Mutating a minibinder against an acid phosphatase

The target is acid phosphatase from Selaginella moellendorffii.

Target sequence: MTVDQFCGIFQRNAEAANLAKGWTVPKDCIDYIGDYMTKGLYGGDVWGATLQSTKFARLFPTNPGTWIFQVDQTLLSNVPYYATRQFGALPRNSTDFDLWVQQGKAVAIKSSLDFYNELLCANWRIVLISDRSEKQREATERNLRAAGYSGWTKLILD

Starting binder: MRRRFERFREDVEDYLEDAADDGDDDDVAAIKVFQDRFVDDDDGPFPRVRVLFLVYRRGDDGRFRLVREAVFDAN

Structure prediction before any mutation:
Amino acid sequence: MTVDQFCGIFQRNAEAANLAKGWTVPKDCIDYIGDYMTKGLYGGDVWGATLQSTKFARLFPTNPGTWIFQVDQTLLSNVPYYATRQFGALPRNSTDFDLWVQQGKAVAIKSSLDFYNELLCANWRIVLISDRSEKQREATERNLRAAGYSGWTKLILD
Amino acid sequence: MRRRFERFREDVEDYLEDAADDGDDDDVAAIKVFQDRFVDDDDGPFPRVRVLFLVYRRGDDGRFRLVREAVFDAN
Repeated sequence: MTVDQFCGIFQRNAEAANLAKGWTVPKDCIDYIGDYMTKGLYGGDVWGATLQSTKFARLFPTNPGTWIFQVDQTLLSNVPYYATRQFGALPRNSTDFDLWVQQGKAVAIKSSLDFYNELLCANWRIVLISDRSEKQREATERNLRAAGYSGWTKLILD
Repeated sequence: MRRRFERFREDVEDYLEDAADDGDDDDVAAIKVFQDRFVDDDDGPFPRVRVLFLVYRRGDDGRFRLVREAVFDAN
């Protein structure tokens, strides 16, 4: 079994929730997972995930509704944060994640931004719901605008 | 894994109940594209794309009801 075969099997089992609670990315798979997150595959998966959403939204050309988005890894990319955690080989740390959030440096996920703007042009109301703390409202709104998002009807924080 | 979807779904449904009481929305579609196991004790540290796609529609009584649910791994 090659390292790539092993890491691909690991990734599939993690995605299927076949791993014991408390798992981390094996050290041999840091580069494998990092490449997934940084070299276009994650972005392509997000694009594929929005394809049906785009087709659905176009069924309501004159009487749309409200579209609700999550923020993290849906609209904003936290890849630089995950790079500091060896893309999952180190356990998550909520304090460090909160510090990353305050920096406001996340960039848009391109296919999500394109879809978001299509929804605005089609007169959908957009609501954002996030697990981020209310204390982080200013930083989050600043980051969303810097990433190219605007015009949301409501941002709901935790 | 299902716990992450349940938290987001609960937040969506809370929003929709408030919206129904205010009489504002006609139809709602909600999608969550997310990385599994980010911030929850049950989550692993590995980010990936998994889609939760929910469609709610306002019924004749003015309340939103879930009419479509899909969960996909993007890979």

All structures and binding outcomes here are computer predictions, not measurements.

1. Problem: How does the binder respond to Phe34Leu + Phe38Ala + Phe46Leu + Arg50Ala? Solution: Predicted binding is essentially unchanged, so the starting design remains the incumbent, the best so far. Leu34, in the first strand, settles against the target's Gln73. Loop positions 38 and 46 give up packing on the target's Tyr82 and Trp23 respectively, and position 50 loses a hydrogen bond to its Glu15 backbone. The contacts do not explain why these losses cost so little.

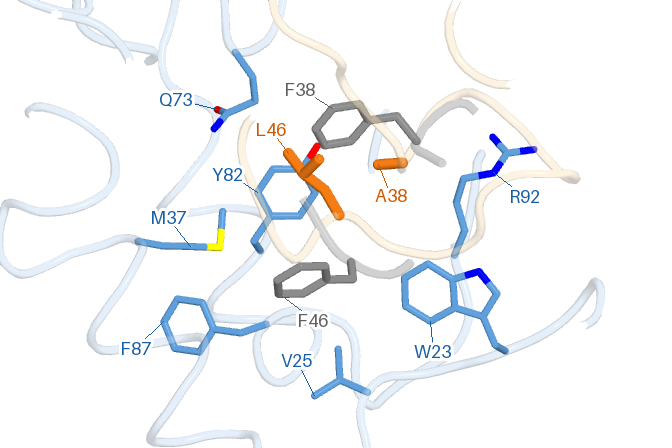
Phe46Leu and Phe38Ala with the target's Trp23, Met37, Tyr82 and Arg92; old side chains are gray, new ones orange and target residues blue. In every panel, a dashed line is a polar contact in that particular model; the text counts only contacts that most of the models share.

2. Problem: What does Ala29Val + Val33Ile + Arg37Tyr + Val39Phe do? Solution: Predicted affinity rises, and this mutant becomes the incumbent. In the first strand, Ala29 only grazed the target, whereas Val29 nestles against its Phe56, Phe60, Trp67 and Trp124 and forms backbone hydrogen bonds with Thr66 and Ile68. Ile33 gains a hold on the target's Thr74, while loop residues Tyr37 and Phe39 both reach its Trp23. Strand pairing and buried nonpolar surface probably help, though no single mutation can be credited.

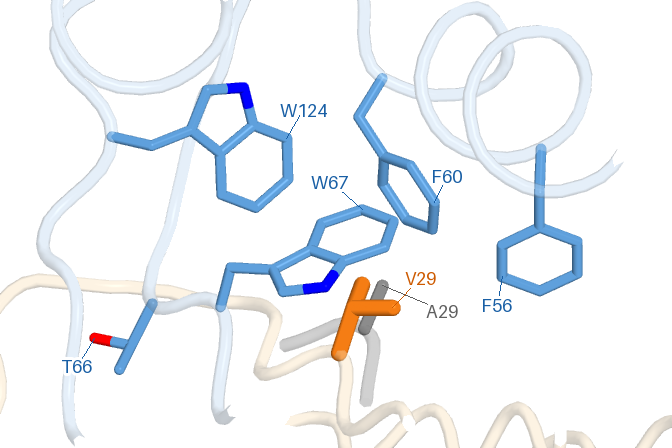
Ala29Val with the target's Phe56, Phe60, Thr66, Trp67 and Trp124.

3. Problem: What happens with Ile33Asn in the first strand? Solution: The mutation is predicted to be harmless, but the incumbent stays. Like isoleucine, asparagine rests on the target's Thr74 and hydrogen-bonds to it through the binder's backbone, suggesting that this contact needs no hydrophobic side chain.

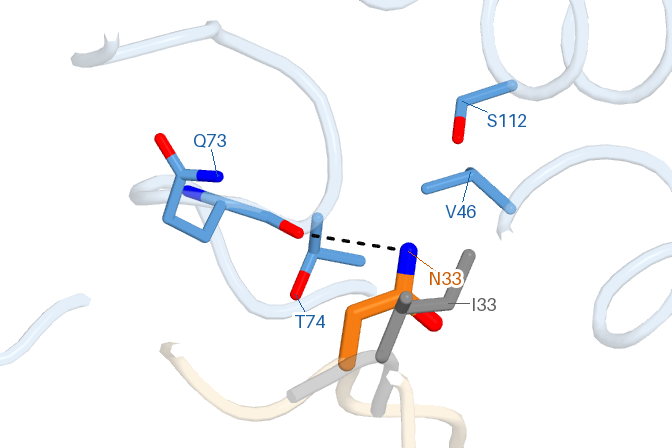
Ile33Asn with the target's Val46, Gln73 and Thr74.

4. Problem: How does Asp11Glu, in the helix, fare? Solution: Predicted affinity falls, and the mutation is dropped. Both acids touch the target's Ile129 and lie near its negatively charged Asp131. The longer chain might worsen that repulsion, but the contacts show no difference.

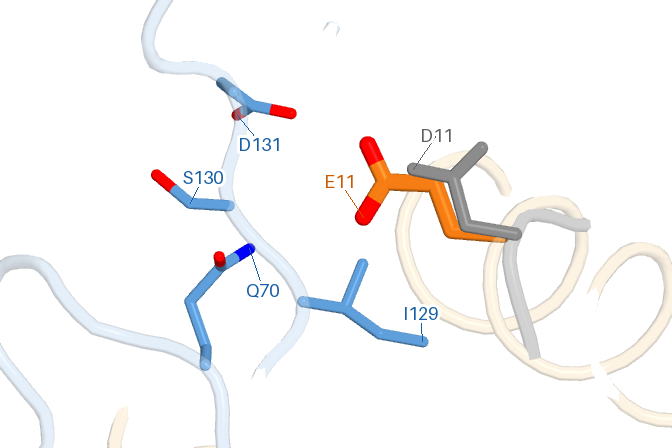
Asp11Glu with the target's Ile129 and Asp131.

5. Problem: What comes of Ile33Leu + Pro45Met + Val49Trp? Solution: Predicted binding is reduced, so the incumbent stands. Met45 keeps proline's contact with the target's Trp23, but Leu33 lets go of Thr74. Val49, in the second strand, sat against the target's Tyr42, Asp45 and Val46, and tryptophan finds no lasting contact. It may be too bulky, although the loss at 33 could matter too.

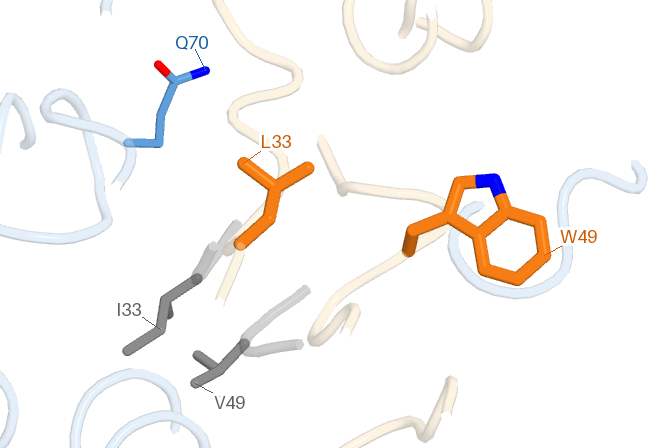
Val49Trp and Ile33Leu with the target's Gln70, the old binder overlaid on the new pose.

6. Problem: What is the effect of Ile31His + Gln35Asn? Solution: Predicted affinity increases, making this the new incumbent. His31 retains isoleucine's packing on the target's Trp67 and Phe69, reaches Phe115, hydrogen-bonds to Ser53 and Trp67, and extends the backbone pairing to Gln70. Loop residue Asn35 adds hydrogen bonds to the target's Tyr42 and Gln73. A polar ring plausibly suits an aromatic pocket offering hydrogen-bond partners, but either mutation could be responsible.

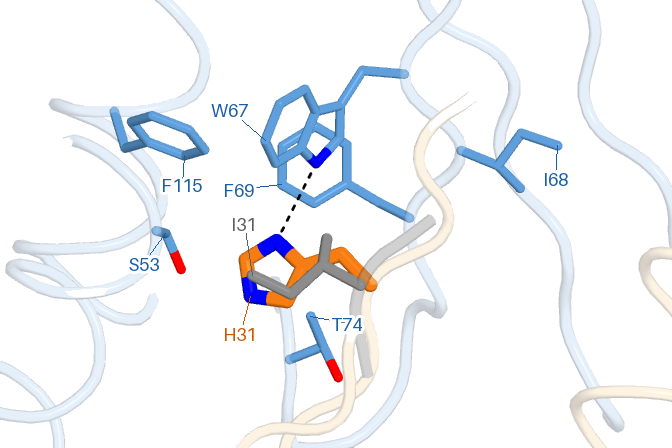
Ile31His with the target's Ser53, Trp67, Phe69 and Phe115.

7. Problem: How does Val29Leu compare? Solution: Predicted affinity holds about level, and Val29 stays. Leucine preserves the strand pairing and the packing on the target's Phe60 and Trp67, adding Ala57 and Trp124. The pocket appears to accept extra bulk without rewarding it.

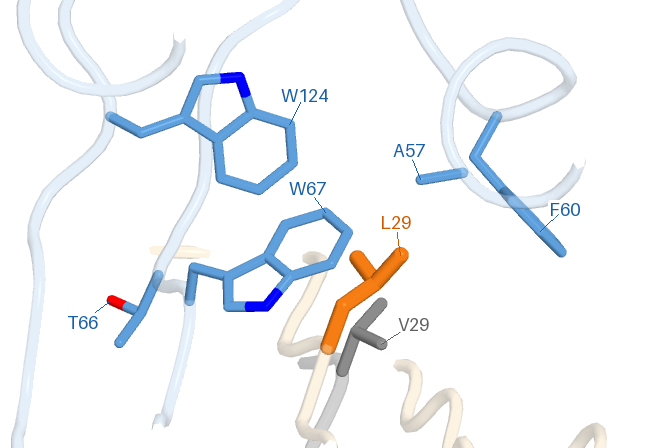
Val29Leu with the target's Ala57, Phe60, Trp67 and Trp124.

8. Problem: And Val29Asp? Solution: This is predicted to be very harmful and is discarded. The binder can no longer be placed reliably on the target. Valine faced the target's Phe60 and Trp67, and a carboxylate among those rings would probably shed water with little compensation.

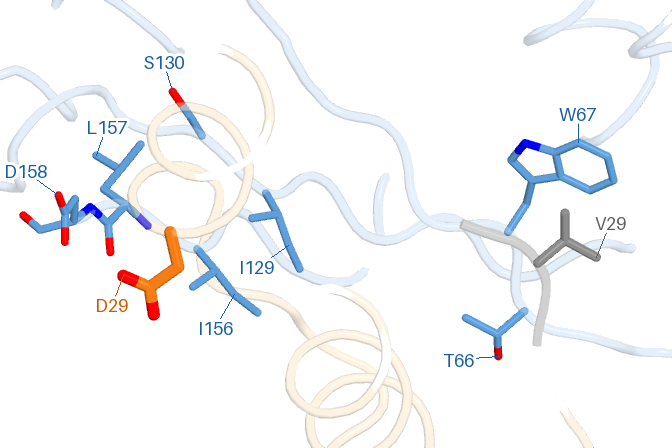
Val29Asp overlaid on the earlier pose, with target residues including Thr66 and Trp67.

9. Problem: What does the loop mutation Pro45Phe bring? Solution: Predicted binding is about the same, leaving the incumbent in place. Proline only brushes the target's Ala17, while phenylalanine leans on its Trp23. That aromatic contact apparently adds little.

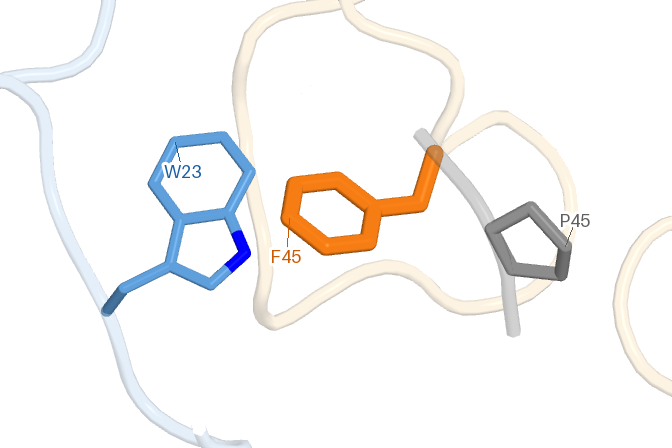
Pro45Phe with the target's Trp23, the old binder overlaid on the new pose.

10. Problem: Where does Lys32Leu + Pro47Gln + Phe72Tyr + Ala74Lys lead? Solution: Predicted affinity decreases, and none is kept. In the third strand, Lys74 gains salt bridges to the target's Glu15 and Asp45, but Tyr72 loses its Phe56. Leu32 loosens the contact with the target's Gln70, Gln47 remains as marginal as proline, and the binder's Asn35 loses its hydrogen bonds. Together, the losses seem to outweigh the new charge pairs.

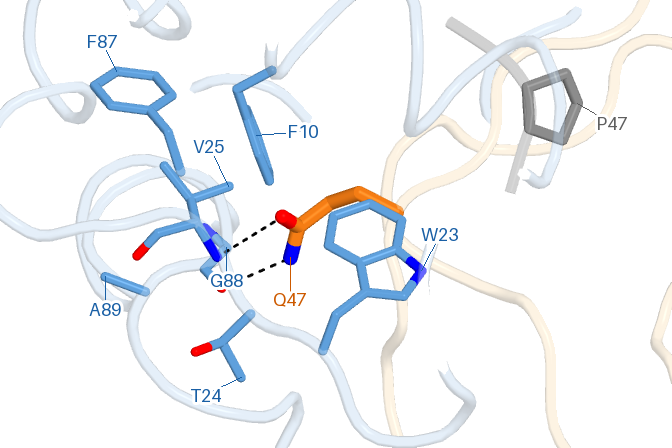
Pro47Gln with the target's Trp23, Thr24 and Phe87, the old binder overlaid on the new pose.

11. Problem: What about Phe53Leu in the second strand? Solution: The mutation is predicted to be helpful and joins the incumbent. Phenylalanine touched the target's Gln52, Ser53, Phe56 and Trp67; leucine keeps only Ser53 and Phe56. Elsewhere, the binder's Pro47 gains the target's Trp23. A smaller hydrophobic group may seat more comfortably, though the contacts alone do not explain the gain.

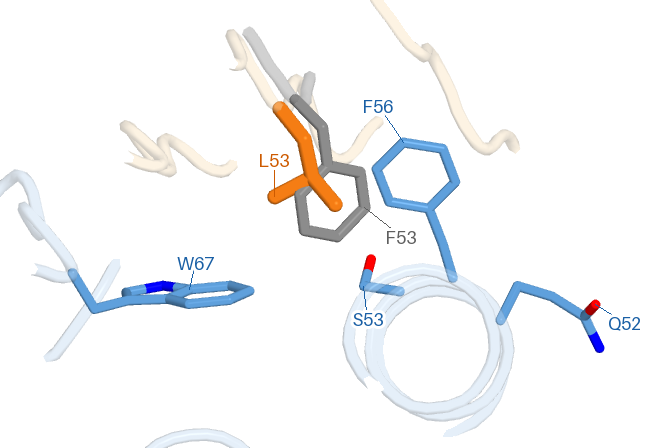
Phe53Leu with the target's Gln52, Ser53, Phe56 and Trp67.

12. Problem: How does the loop mutation Asp26Leu turn out? Solution: Predicted affinity falls sharply, so Asp26 stays. The mutant has no dependable placement on the target, yet aspartate made no persistent contact, so the contacts offer no explanation. It may help shape the loop entering the first strand.

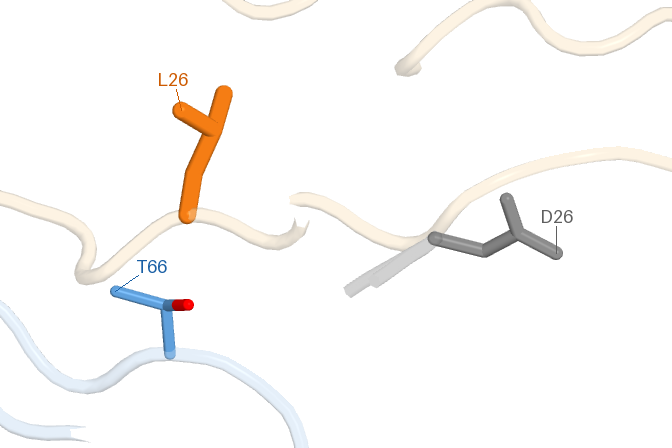
Asp26Leu overlaid on the earlier pose, with the target's Thr66.

13. Problem: What follows from Arg2Ser + Asp18Glu + Asp27Pro? Solution: Predicted binding is improved, and all three enter the incumbent. Positions 2 and 18 stay clear of the target. Pro27 keeps aspartate's backbone hydrogen bond with the target's Thr66 and adds packing on Phe60 and Trp124, while the binder's Tyr15 and Ala19 gain hydrogen bonds to the target's Lys154. Proline could both stiffen the loop and cover those rings, but it is not tested alone.

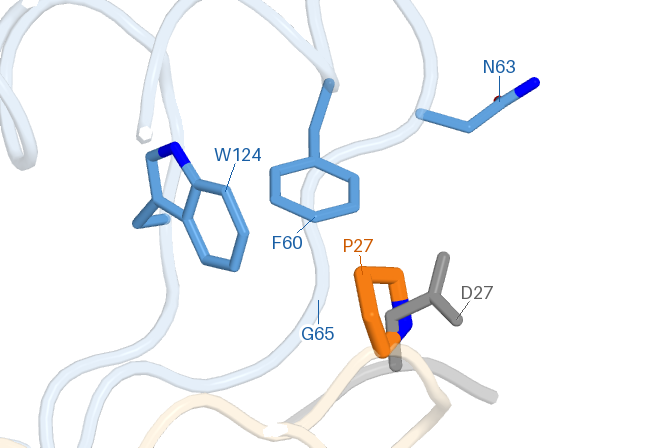
Asp27Pro with the target's Phe60 and Trp124.

14. Problem: What does Pro47Phe do in its loop? Solution: The mutant is inferior by the score and is set aside. Proline now fits against the target's Ala14, Glu15 and Trp23, whereas phenylalanine keeps only Glu15. The binder's Tyr37 also loses the target's Trp23 and Val25, suggesting that the large ring disturbs neighboring packing.

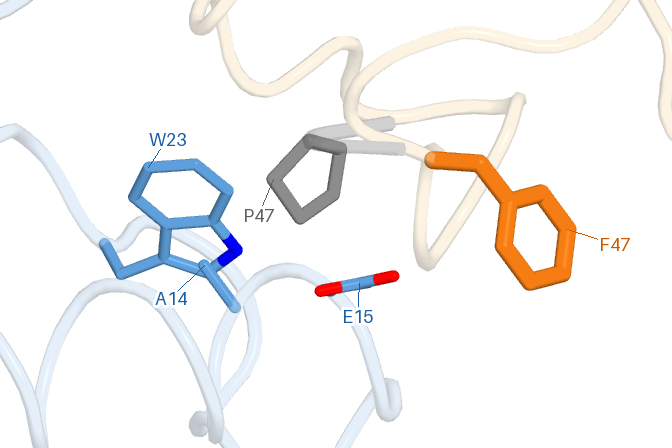
Pro47Phe with the target's Ala14, Glu15 and Trp23.

15. Problem: How do the loop mutations Ala20Leu + Asp21Asn + Pro47Met perform? Solution: They are predicted to be harmful together, and the incumbent holds. None of the new residues stays in touch with the target. Ala20 had little to lose, but neutral Asn21 forfeits salt bridges to the target's Arg125 and Lys154, and Met47 abandons proline's niche by Trp23. Either loss could contribute.

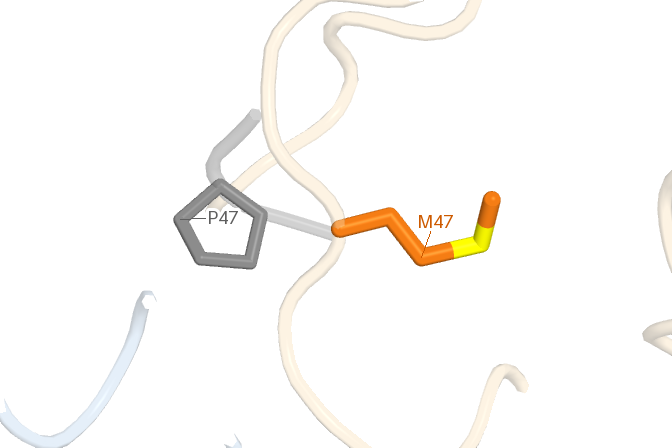
Pro47Met with the old binder overlaid on the new pose and no target residue near enough to draw.

16. Problem: What is the result of Tyr15Gln in the helix? Solution: Predicted binding is roughly unchanged, and Tyr15 is retained. Tyrosine covers the target's Ile68, Val127, Ile129 and Ile156 and hydrogen-bonds to Lys154; glutamine touches only Ile156. The binder's Glu18 and Ala19 pick up contacts on the same patch, which may compensate.

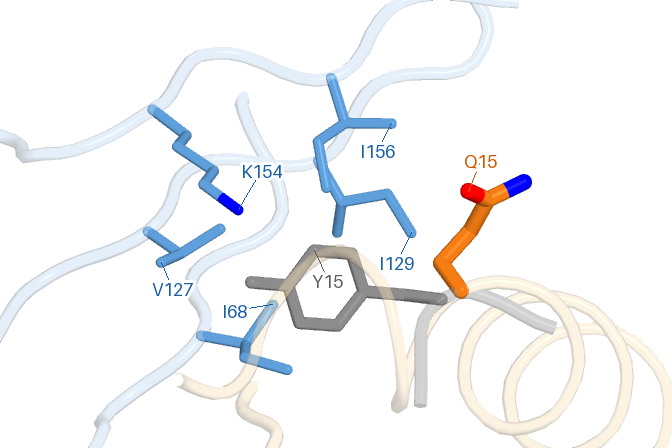
Tyr15Gln with the target's Ile68, Val127, Ile129, Lys154 and Ile156.

17. Problem: And Tyr15Asp + Asp24Thr? Solution: The pair is predicted to be harmless, without displacing the incumbent. Asp15 likewise keeps only the target's Ile156, and the binder's Glu18 and Ala19 again step in. Thr24 surrenders a hydrogen bond to the target's Thr66 and salt bridges to Arg125 and Lys154. Neither original side chain appears essential.

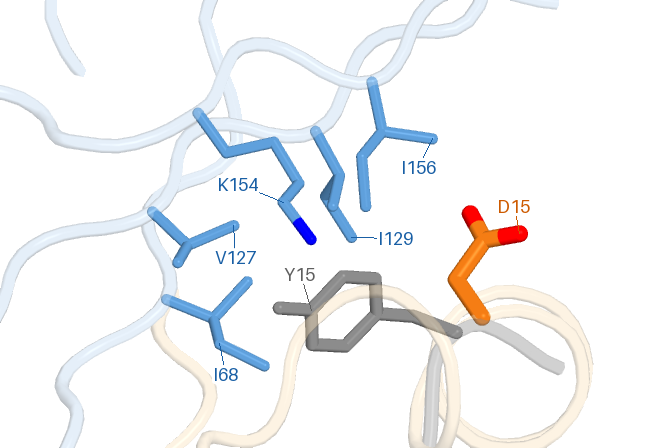
Tyr15Asp with the target's Ile68, Val127, Ile129, Lys154 and Ile156.

18. Problem: What does Pro27Leu + His31Glu change? Solution: Predicted affinity decreases, so both are rejected. Leu27 reproduces proline's contacts. Glu31 keeps the backbone pairing and the hydrogen bond to the target's Trp67 but loses Phe115, and the binder's helix releases the target's Lys154. A charge among aromatic rings or a floppier loop could be the cause.

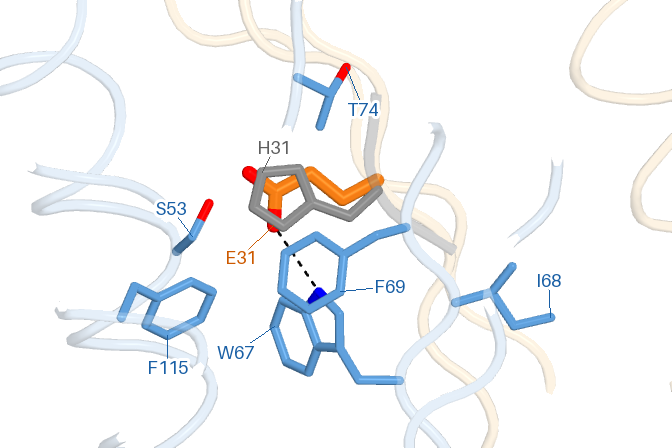
His31Glu with the target's Trp67, Phe69 and Phe115.

19. Problem: How does Ala20Glu + Pro45Val + Leu53Asp + Arg68Leu fare? Solution: Predicted binding is greatly reduced, and the incumbent stays. Glu20 makes no stable contact, Val45 slips off the target's Trp23, and Leu68 rests on its Phe56 as arginine did. Asp53 hydrogen-bonds to the target's Ser53 but loses Trp67, which leucine touches in this incumbent. Burying that charge is a plausible culprit, though four mutations arrive together.

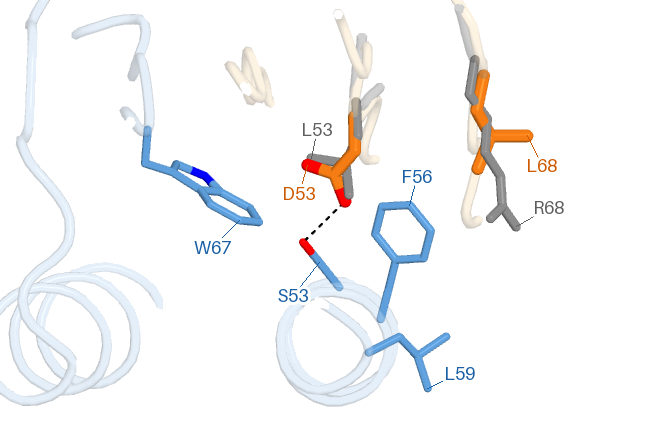
Leu53Asp and Arg68Leu with the target's Ser53, Phe56, Leu59 and Trp67.

The best design overall is mutant 13, which accumulates the mutations from mutants 2, 6, 11 and 13. Its predicted binding is greatly improved over the start, and its interface is modelled with confidence.

Final binder: MSRRFERFREDVEDYLEEAADDGDDDPVVAHKIFNDYFFDDDDGPFPRVRVLLLVYRRGDDGRFRLVREAVFDAN

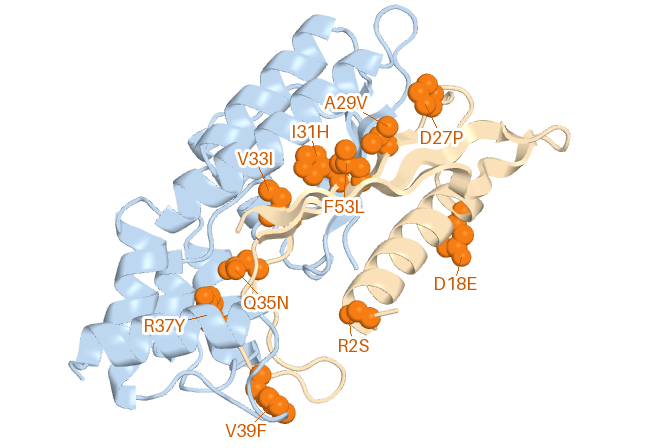
The final complex, target pale blue and binder pale orange, with side chains that differ from the start as orange spheres.

The predictions favor a binder whose backbone, at positions 27 to 31, pairs with the target's Thr66, Ile68 and Gln70. The target's neighboring aromatic residues, Phe56, Phe60, Trp67, Phe69, Phe115 and Trp124, are best met by valine or leucine at binder position 29 and leucine at 53. Pro27 and His31 belong to this core too, though each arrives alongside other mutations.

Around the core, the predictions favor Pro47 and Tyr37 by the target's Trp23, compact Val49 by its Tyr42 and Val46, and perhaps Asp21 near its Arg125 and Lys154. Binder positions 15, 33 and 45 tolerate some variety. The changes to avoid are aspartate at 29, leucine at 26, glutamate at 11 and phenylalanine at 47, along with, on less direct evidence, acids at 31 or 53 and tryptophan at 49.